Q: The site on this target, a thioredoxin family protein from Flavobacterium, has a tryptophan just ahead of a Cys-Ala-Ile-Cys motif. How does an 89-residue minibinder meet it?

Target sequence: MKKIVSITLLLFAVSFGYSQKSYGISFKELEQKMAQQPRPILIKMYTGWCAICKIQDKQIEKDSALQQLFANNYYYIELDAESREPITFNTTIYTFIPHGTGGLHALAALLGDAKGAYPSWVLLSPDYKIEARYNGLIKSRELVKILSQFSEQH

Starting binder: QSLREAMERALRRIEREARREVRRAGGSDRRRLERELERLFRQLESAIDFADDDAEELKEYLEAIAQSSGPFRDIVEQFMNFLDEVINQ

Folding the sequences together gives this model.
């Protein structure tokens, strides 16, 4: 038996975990988690060129109450709007749409608007209905207020 | 006047100058440069509004934007220098 196979599986598992924040989940996890326990879904869209998206991330990282809302009351997911990876969302597979030397992920096109303003926020109900959209930076205390009120009503 | 208002005035002045220069000298890259400038100035505006009157937060935000600005880093450094002038007077 080649020990190389065992080492490869270990490295693959570790690499898979490093792309994920402790208070969020991946799209790969979402379908199983929704089947087990439906929750509202909060998606923050970003791009590699969006410097202010990192400002938003730092605001989230400093706010433990917001992180607890993300982890306990929502499925929080970050979407690279220019991702080249296929994404399954609500049983449909979405792929990258090329445009010249760049493009846009089809899921980002479905969830967002055509303006390409980031960060971009989408709130979905437990039955995958879009409840709200917002483009831009949001203060972490404002997010806590909005998400607490929405969670109490649902 | 507030810090946010001072930085917004500087933003509008520098934006007009940068857009004028790209229109004048852009050549075959003009449309790409115009898109990149628009992205930059929207982010600078968002950072100024988000920091409001907090100069330390704004400086941190401008440093993050500068690291991602590529050929337009000097524009962000102009804003950072102006911020330093405002808070040191």
């Amino acid at each position: 038996m080649k020990k190389i196979v065992s080492i490869t599986l270990l490295l693959f598992a570790v690499s898979f975990g490093y792309s994920q924040k402790s208070y969020g989940i991946s799209f790969k996890e979402l379908e199983q988690k929704m089947a087990q326990q439906p929750r509202p879904i909060l998606i923050k869209m970003y791009t590699g060129w969006c410097a202010i998206c990192k400002i938003q991330d730092k605001q989230i990282e400093k706010d433990s109450a917001l992180q607890q809302l993300f982890a306990n009351n929502y499925y929080y997911i970050e979407l690279d709007a220019e991702s080249r990876e296929p994404i399954t969302f609500n049983t449909t597979i979405y792929t990258f749409i090329p445009h010249g030397t760049g493009g846009l992920h089809a899921l980002a096109a479905l969830l967002g608007d055509a303006k390409g303003a980031y960060p971009s926020w989408v709130l979905l109900s437990p039955d995958y209905k879009i409840e709200a959209r917002y483009n831009g930076l949001i203060k972490s205390r404002e997010l806590v207020k909005i998400l607490s009120q929405f969670s109490e009503q649902h | 006047q507030s810090l946010r208002e001072a930085m917004e005035r500087a933003l509008r002045r520098i934006e007009r100058e940068a857009r004028r220069e790209v229109r004048r000298a852009g050549g075959s890259d003009r449309r790409r440069l115009e898109r990149e400038l628009e992205r930059l100035f929207r982010q600078l505006e968002s950072a100024i509004d988000f920091a409001d009157d907090d100069a330390e937060e704004l400086k941190e935000y401008l440093e993050a934007i500068a690291q991602s600005s590529g050929p337009f880093r000097d524009i962000v450094e102009q804003f950072m220098n102006f911020l330093d002038e405002v808070i040191n007077q």

A: That is the target's Trp49, in a loop, and binder Arg39 rests against it. Further along binder helix 2, Gln43 hydrogen-bonds to the backbone of target Ala51 and Ile52 and packs against Ile52. Binder Phe50 lies against target Gln59, Leu137, Ile138 and Lys139, with a backbone hydrogen bond to Lys139. From binder helix 3, Tyr61 meets target Ile55 and Ile65 meets target Ile52.

Every structure and binding effect here is a model's prediction, not a measurement. Each step mutates the binder and is compared with the reference, the best design up to that point.

Q: What does p.Ile14Leu do in helix 1?

A: Computed binding stays about level. Neither isomer makes lasting contact with the target, so the starting design remains the reference.

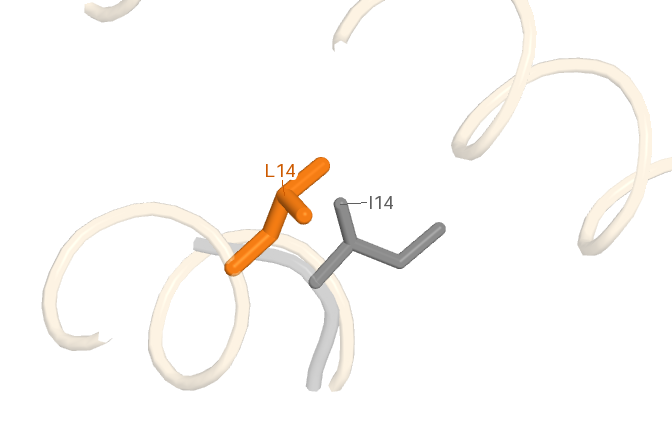
The site of p.Ile14Leu, with the old side chain gray and the new one orange; target residues, blue in these close-ups, are too distant to appear. Here and below, any dashes link polar atoms that lie close in one sampled model; only those that persist from model to model count as bonds in the text.

Q: And p.Phe50His in helix 2?

A: Computed binding goes down sharply. Phenylalanine fits against target Leu137, Ile138 and their neighbors, whereas the histidine variant cannot be placed reliably on the target. A smaller, more polar ring probably suits this greasy patch poorly, so Phe50 stays.

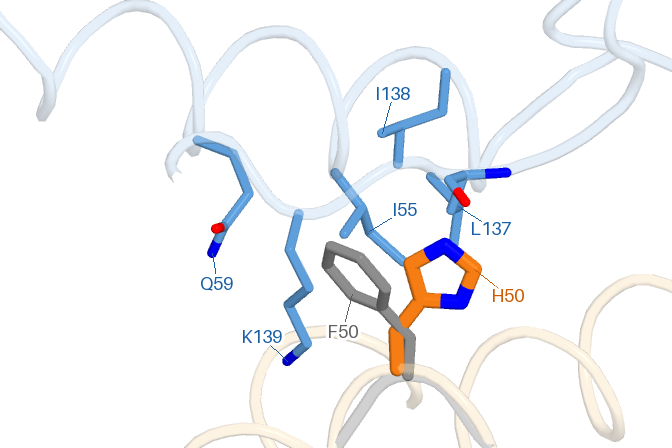
p.Phe50His, overlaid on the earlier pose, with target Ile55, Gln59, Leu137, Ile138 and Lys139.

Q: How does p.Gln43Leu fare, on the same helix?

A: It is expected to hurt, and is dropped. Glutamine's amide bonds to the backbone of target Ala51 and Ile52, which leucine's side chain cannot do. The variant's position on the target is uncertain, however, and so is the cause.

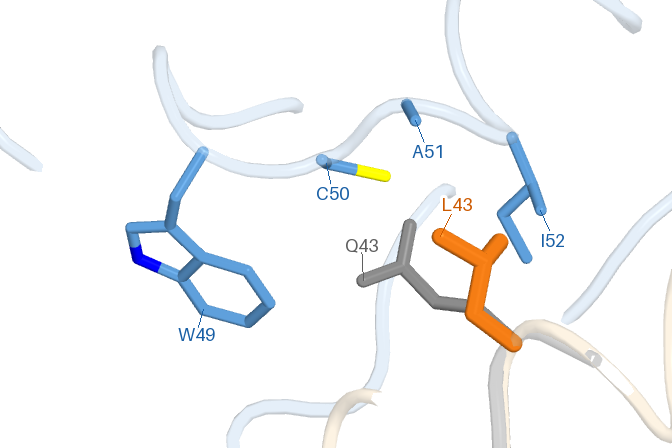
p.Gln43Leu, superimposed on the earlier pose, beside target Trp49, Cys50, Ala51 and Ile52.

Q: What about p.Gln43Met?

A: Predicted binding is essentially unchanged. Methionine still packs against target Ile52, without the hydrogen bonds, and the binder shifts. Binder Arg39 leaves target Trp49, and binder Ile65 leaves target Ile52. Binder Asp49 gains a salt bridge to target Lys139, binder Arg4 comes near that like charge, and binder Phe50 gains a backbone hydrogen bond to target Gln59.

The amide is evidently dispensable, perhaps because a flexible, unbranched chain can adjust where leucine cannot. Gln43 is retained.

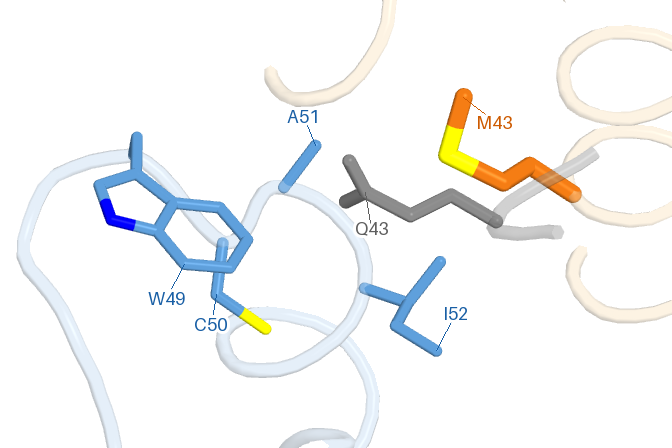
p.Gln43Met with target Trp49, Cys50, Ala51 and Ile52.

Q: What comes of p.Ser68Met in helix 3?

A: Computed binding goes up by a large margin. Serine only grazes target Ala51 and Lys54, while methionine packs against both and reaches target Trp49. Its long, nonpolar chain probably covers surface that serine leaves open. This design becomes the reference.

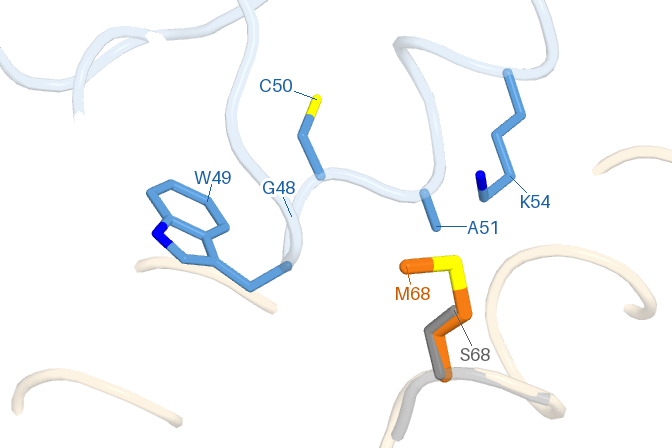
p.Ser68Met among target Gly48, Trp49, Cys50, Ala51 and Lys54.

Q: Does p.Lys59Arg, also in helix 3, change anything?

A: It is expected neither to help nor to hurt. The charge is conserved and neither side chain holds on to the target, so the binder keeps its lysine.

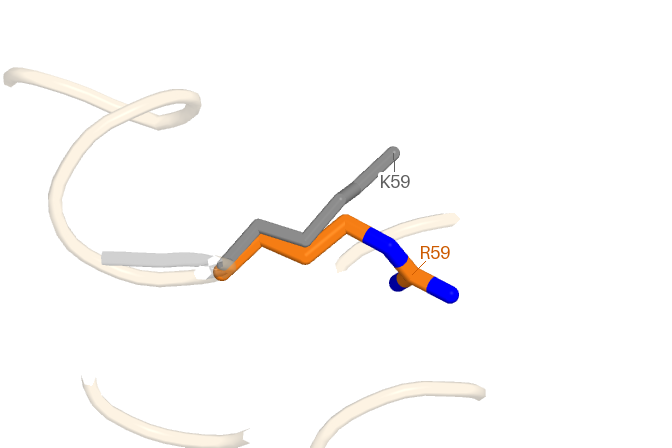
p.Lys59Arg, with no target residue near enough to show.

Q: What happens with p.Ala64Ile, a turn from Met68?

A: This is a better predicted binder. Alanine just brushes target Ala51, whereas isoleucine packs against target Ile55 and Lys58, and binder Glu60 gains a salt bridge to target Lys62. The extra hydrocarbon likely fills a gap between the helices; even a lysine offers a nonpolar stem to lean on. The reference now carries Ile64 and Met68.

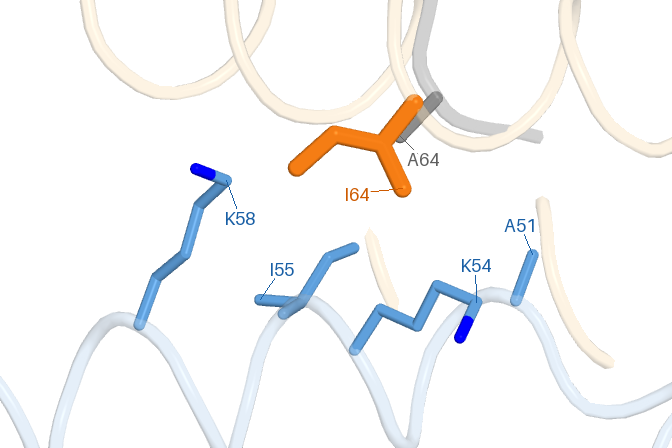
p.Ala64Ile facing target Ala51, Lys54, Ile55 and Lys58.

Q: How about p.Ser46Trp in helix 2?

A: It is expected to hurt badly. Serine lightly touches target Ile52 and Leu137; tryptophan packs against Ile52 but loses the touch on Leu137. Those contacts hardly explain so large a drop, though the ring may be too bulky here. Ser46 stays.

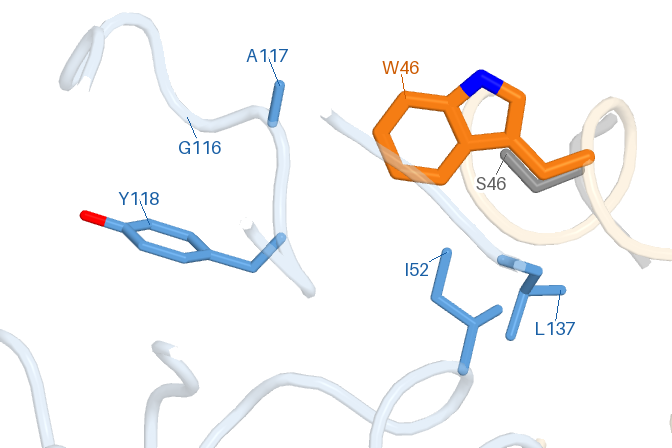
p.Ser46Trp with target Ile52, Gly116, Ala117, Tyr118 and Leu137.

Q: What is the effect of p.Glu57Gln in helix 3?

A: Computed binding hardly moves. In the reference, glutamate forms a salt bridge with target Lys139, while neutral glutamine merely skims target Gln59. The bridge seems to contribute little, as is common for ion pairs near water. The reference is unchanged.

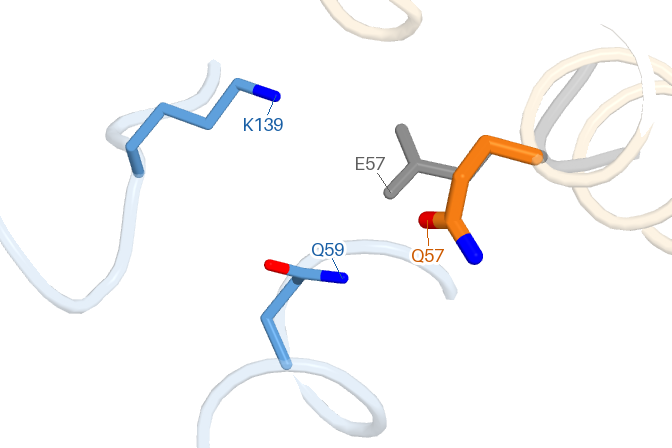
p.Glu57Gln near target Gln59 and Lys139.

Q: And reversing a charge on that helix with p.Glu60Arg?

A: The variant is a comparable predicted binder. Arginine gives up the salt bridge to target Lys62 and finds no stable partner, and binder Glu57 loses its bridge to target Lys139. Apparently both can be spared, but without a gain Glu60 remains.

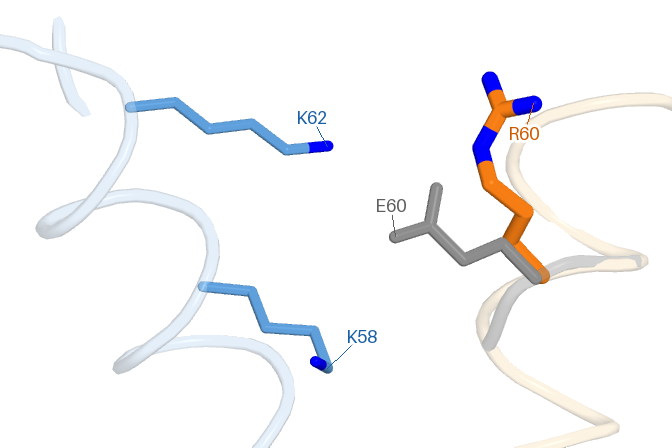
p.Glu60Arg alongside target Lys58 and Lys62.

Q: What does p.Ala47Ser do in helix 2?

A: It makes no real difference to computed binding. Alanine's faint contact with target Ile55 disappears with the more polar serine, but there is probably little to lose. Ala47 is kept.

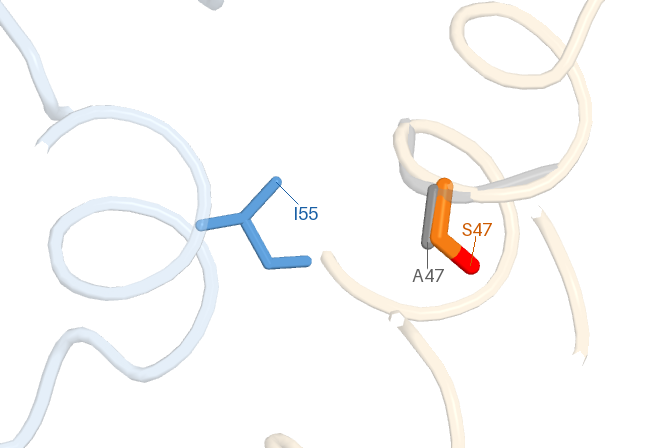
p.Ala47Ser and target Ile55.

Q: How does p.Phe50Tyr compare?

A: It is a poorer predicted binder. Phenylalanine in the reference contacts target Ile55, Gln59, Leu137, Ile138 and Lys139. Tyrosine instead packs against target Ile52, Gly136 and Leu137, hydrogen-bonding to the Leu137 backbone and keeping the backbone bond to Lys139.

Elsewhere, binder Gln43, Ser46 and Ile64 gain packing on target Ala51, Ile52 and Lys54, respectively. But Gln43 loses its bond to target Ile52, binder Glu60 its bridge to target Lys62, and binder Met68 its contact with target Trp49. Accommodating the hydroxyl seems to disturb the wider fit, so Phe50 stays.

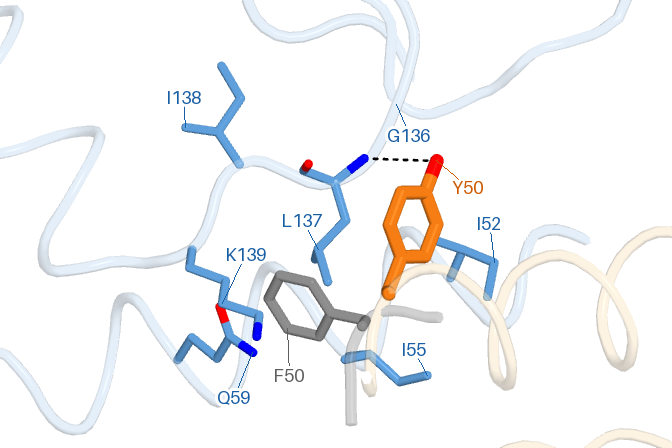
p.Phe50Tyr with target Ile52, Ile55, Gln59, Gly136, Leu137, Ile138 and Lys139.

Q: What about p.Glu60Asp?

A: Predicted binding holds steady. Aspartate keeps the charge but, being shorter, makes no bridge to target Lys62. As with arginine, that loss appears cheap, and the reference stands.

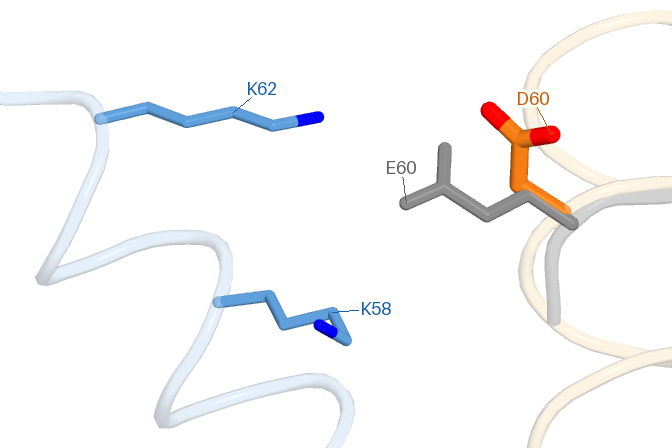
p.Glu60Asp near target Lys58 and Lys62.

Q: And p.Glu57Ser?

A: Computed binding is much the same. Serine loses the bridge to target Lys139 and makes no lasting contact of its own, again suggesting a minor role for this charge. It is not adopted.

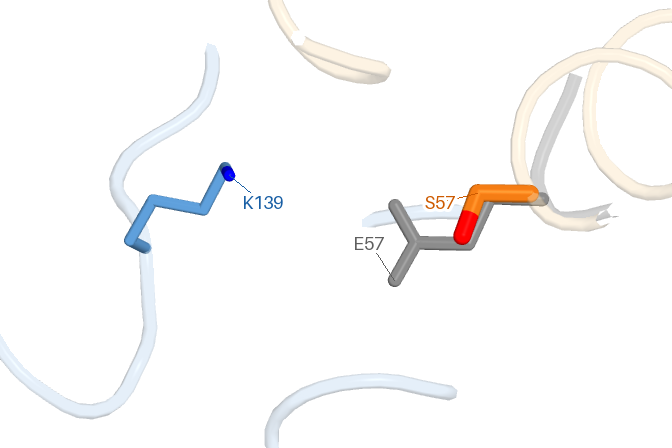
p.Glu57Ser with target Lys139.

Q: What follows from p.Glu60Trp?

A: Computed binding goes down steeply. Tryptophan replaces the salt bridge with packing against target Lys58 and Lys62, and binder Glu57 loses its bridge to target Lys139. Arginine loses both bridges without a predicted penalty, so the likelier cause is the broad, rigid ring crowding the lysines. Glu60 is retained.

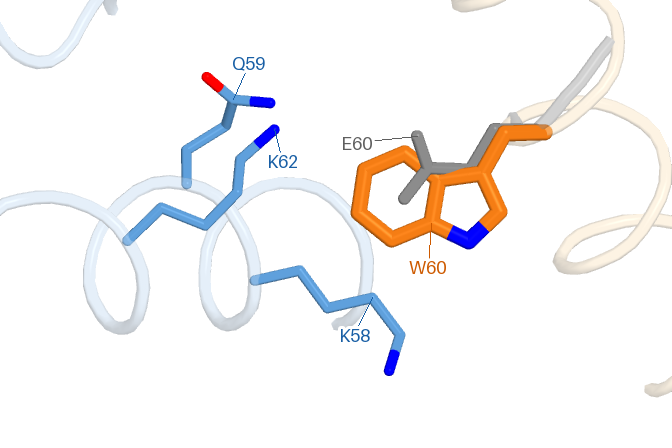
p.Glu60Trp against target Lys58, Gln59 and Lys62.

Q: How does p.Tyr61Asp fare next door?

A: It is about as good a predicted binder as the reference. Tyrosine packs against target Ile55 and hydrogen-bonds to target Gln59. Aspartate keeps the Ile55 contact and trades the hydrogen bond for a salt bridge to target Lys58, which binder Glu60 now pairs with too. These gains may offset the missing ring. Tyr61 stays.

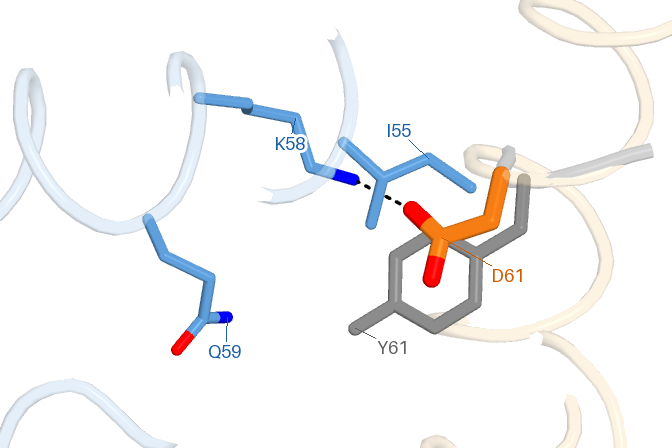
p.Tyr61Asp with target Ile55, Lys58 and Gln59.

Q: What does p.Phe50Ile bring?

A: It is expected to hurt. Isoleucine keeps the backbone bond to target Lys139 and contact with Leu137, and picks up Ile52, but no longer packs against Ile55, Gln59, Ile138 or Lys139. Binder Gln43 and Ser46 gain packing on target Ala51 and Ile52, respectively. Being nonpolar seems insufficient without phenylalanine's flat shape and reach, and the mutation is dropped.

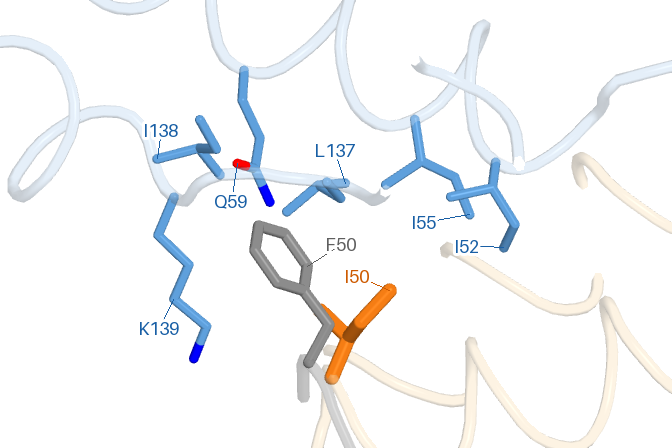
p.Phe50Ile among target Ile52, Ile55, Gln59, Leu137, Ile138 and Lys139.

Q: And p.Glu57Tyr?

A: Computed binding shows no clear change. The bridge to target Lys139 goes, and the ring finds nothing to settle against. Like glutamine and serine here, it is tolerated but not carried forward.

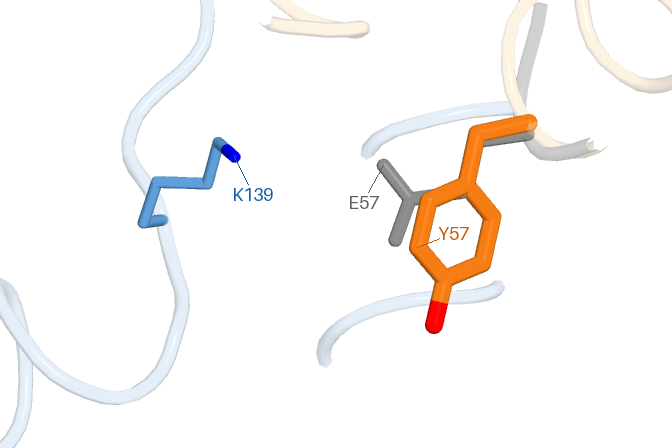
p.Glu57Tyr beside target Lys139.

Q: Which design comes out best overall?

A: The one with p.Ser68Met and p.Ala64Ile. It is a far better predicted binder than the start, with a confidently modelled interface.

Final binder: QSLREAMERALRRIEREARREVRRAGGSDRRRLERELERLFRQLESAIDFADDDAEELKEYLEIIAQMSGPFRDIVEQFMNFLDEVINQ

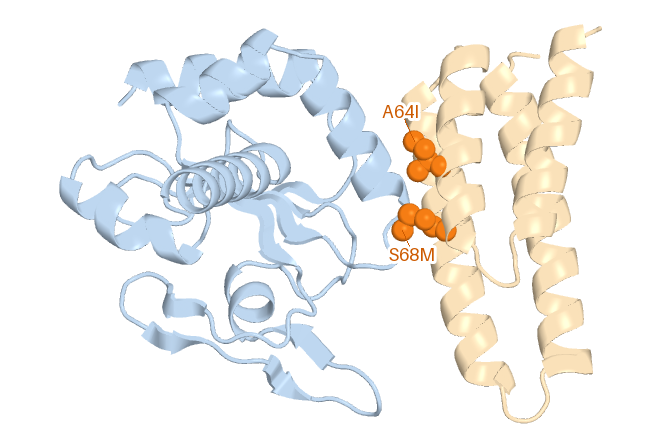
The final complex, with the target pale blue, the binder pale orange and the changed side chains, Ile64 and Met68, as orange spheres.

Q: So what does this target want from a binder?

A: The predictions favor well-fitted nonpolar side chains at three binder positions. Phenylalanine at 50 spans target Ile55, Gln59 and the loop from Leu137 to Lys139. Methionine at 68 covers target Trp49, Ala51 and Lys54, and isoleucine at 64 meets target Ile55 and Lys58.

Around them, binder Arg39 rests on target Trp49 and binder Ile65 on target Ala51 and Ile55, though neither is varied here. Binder position 43 accepts glutamine or methionine against target Ile52, and position 61 accepts tyrosine or aspartate. The salt bridges from binder Glu57 and Glu60 appear optional.

The predictions argue against histidine, tyrosine or isoleucine at 50, leucine at 43, and tryptophan at 46 or 60. They favor added bulk where it appears to fill a gap, as at 64 and 68 along helix 3.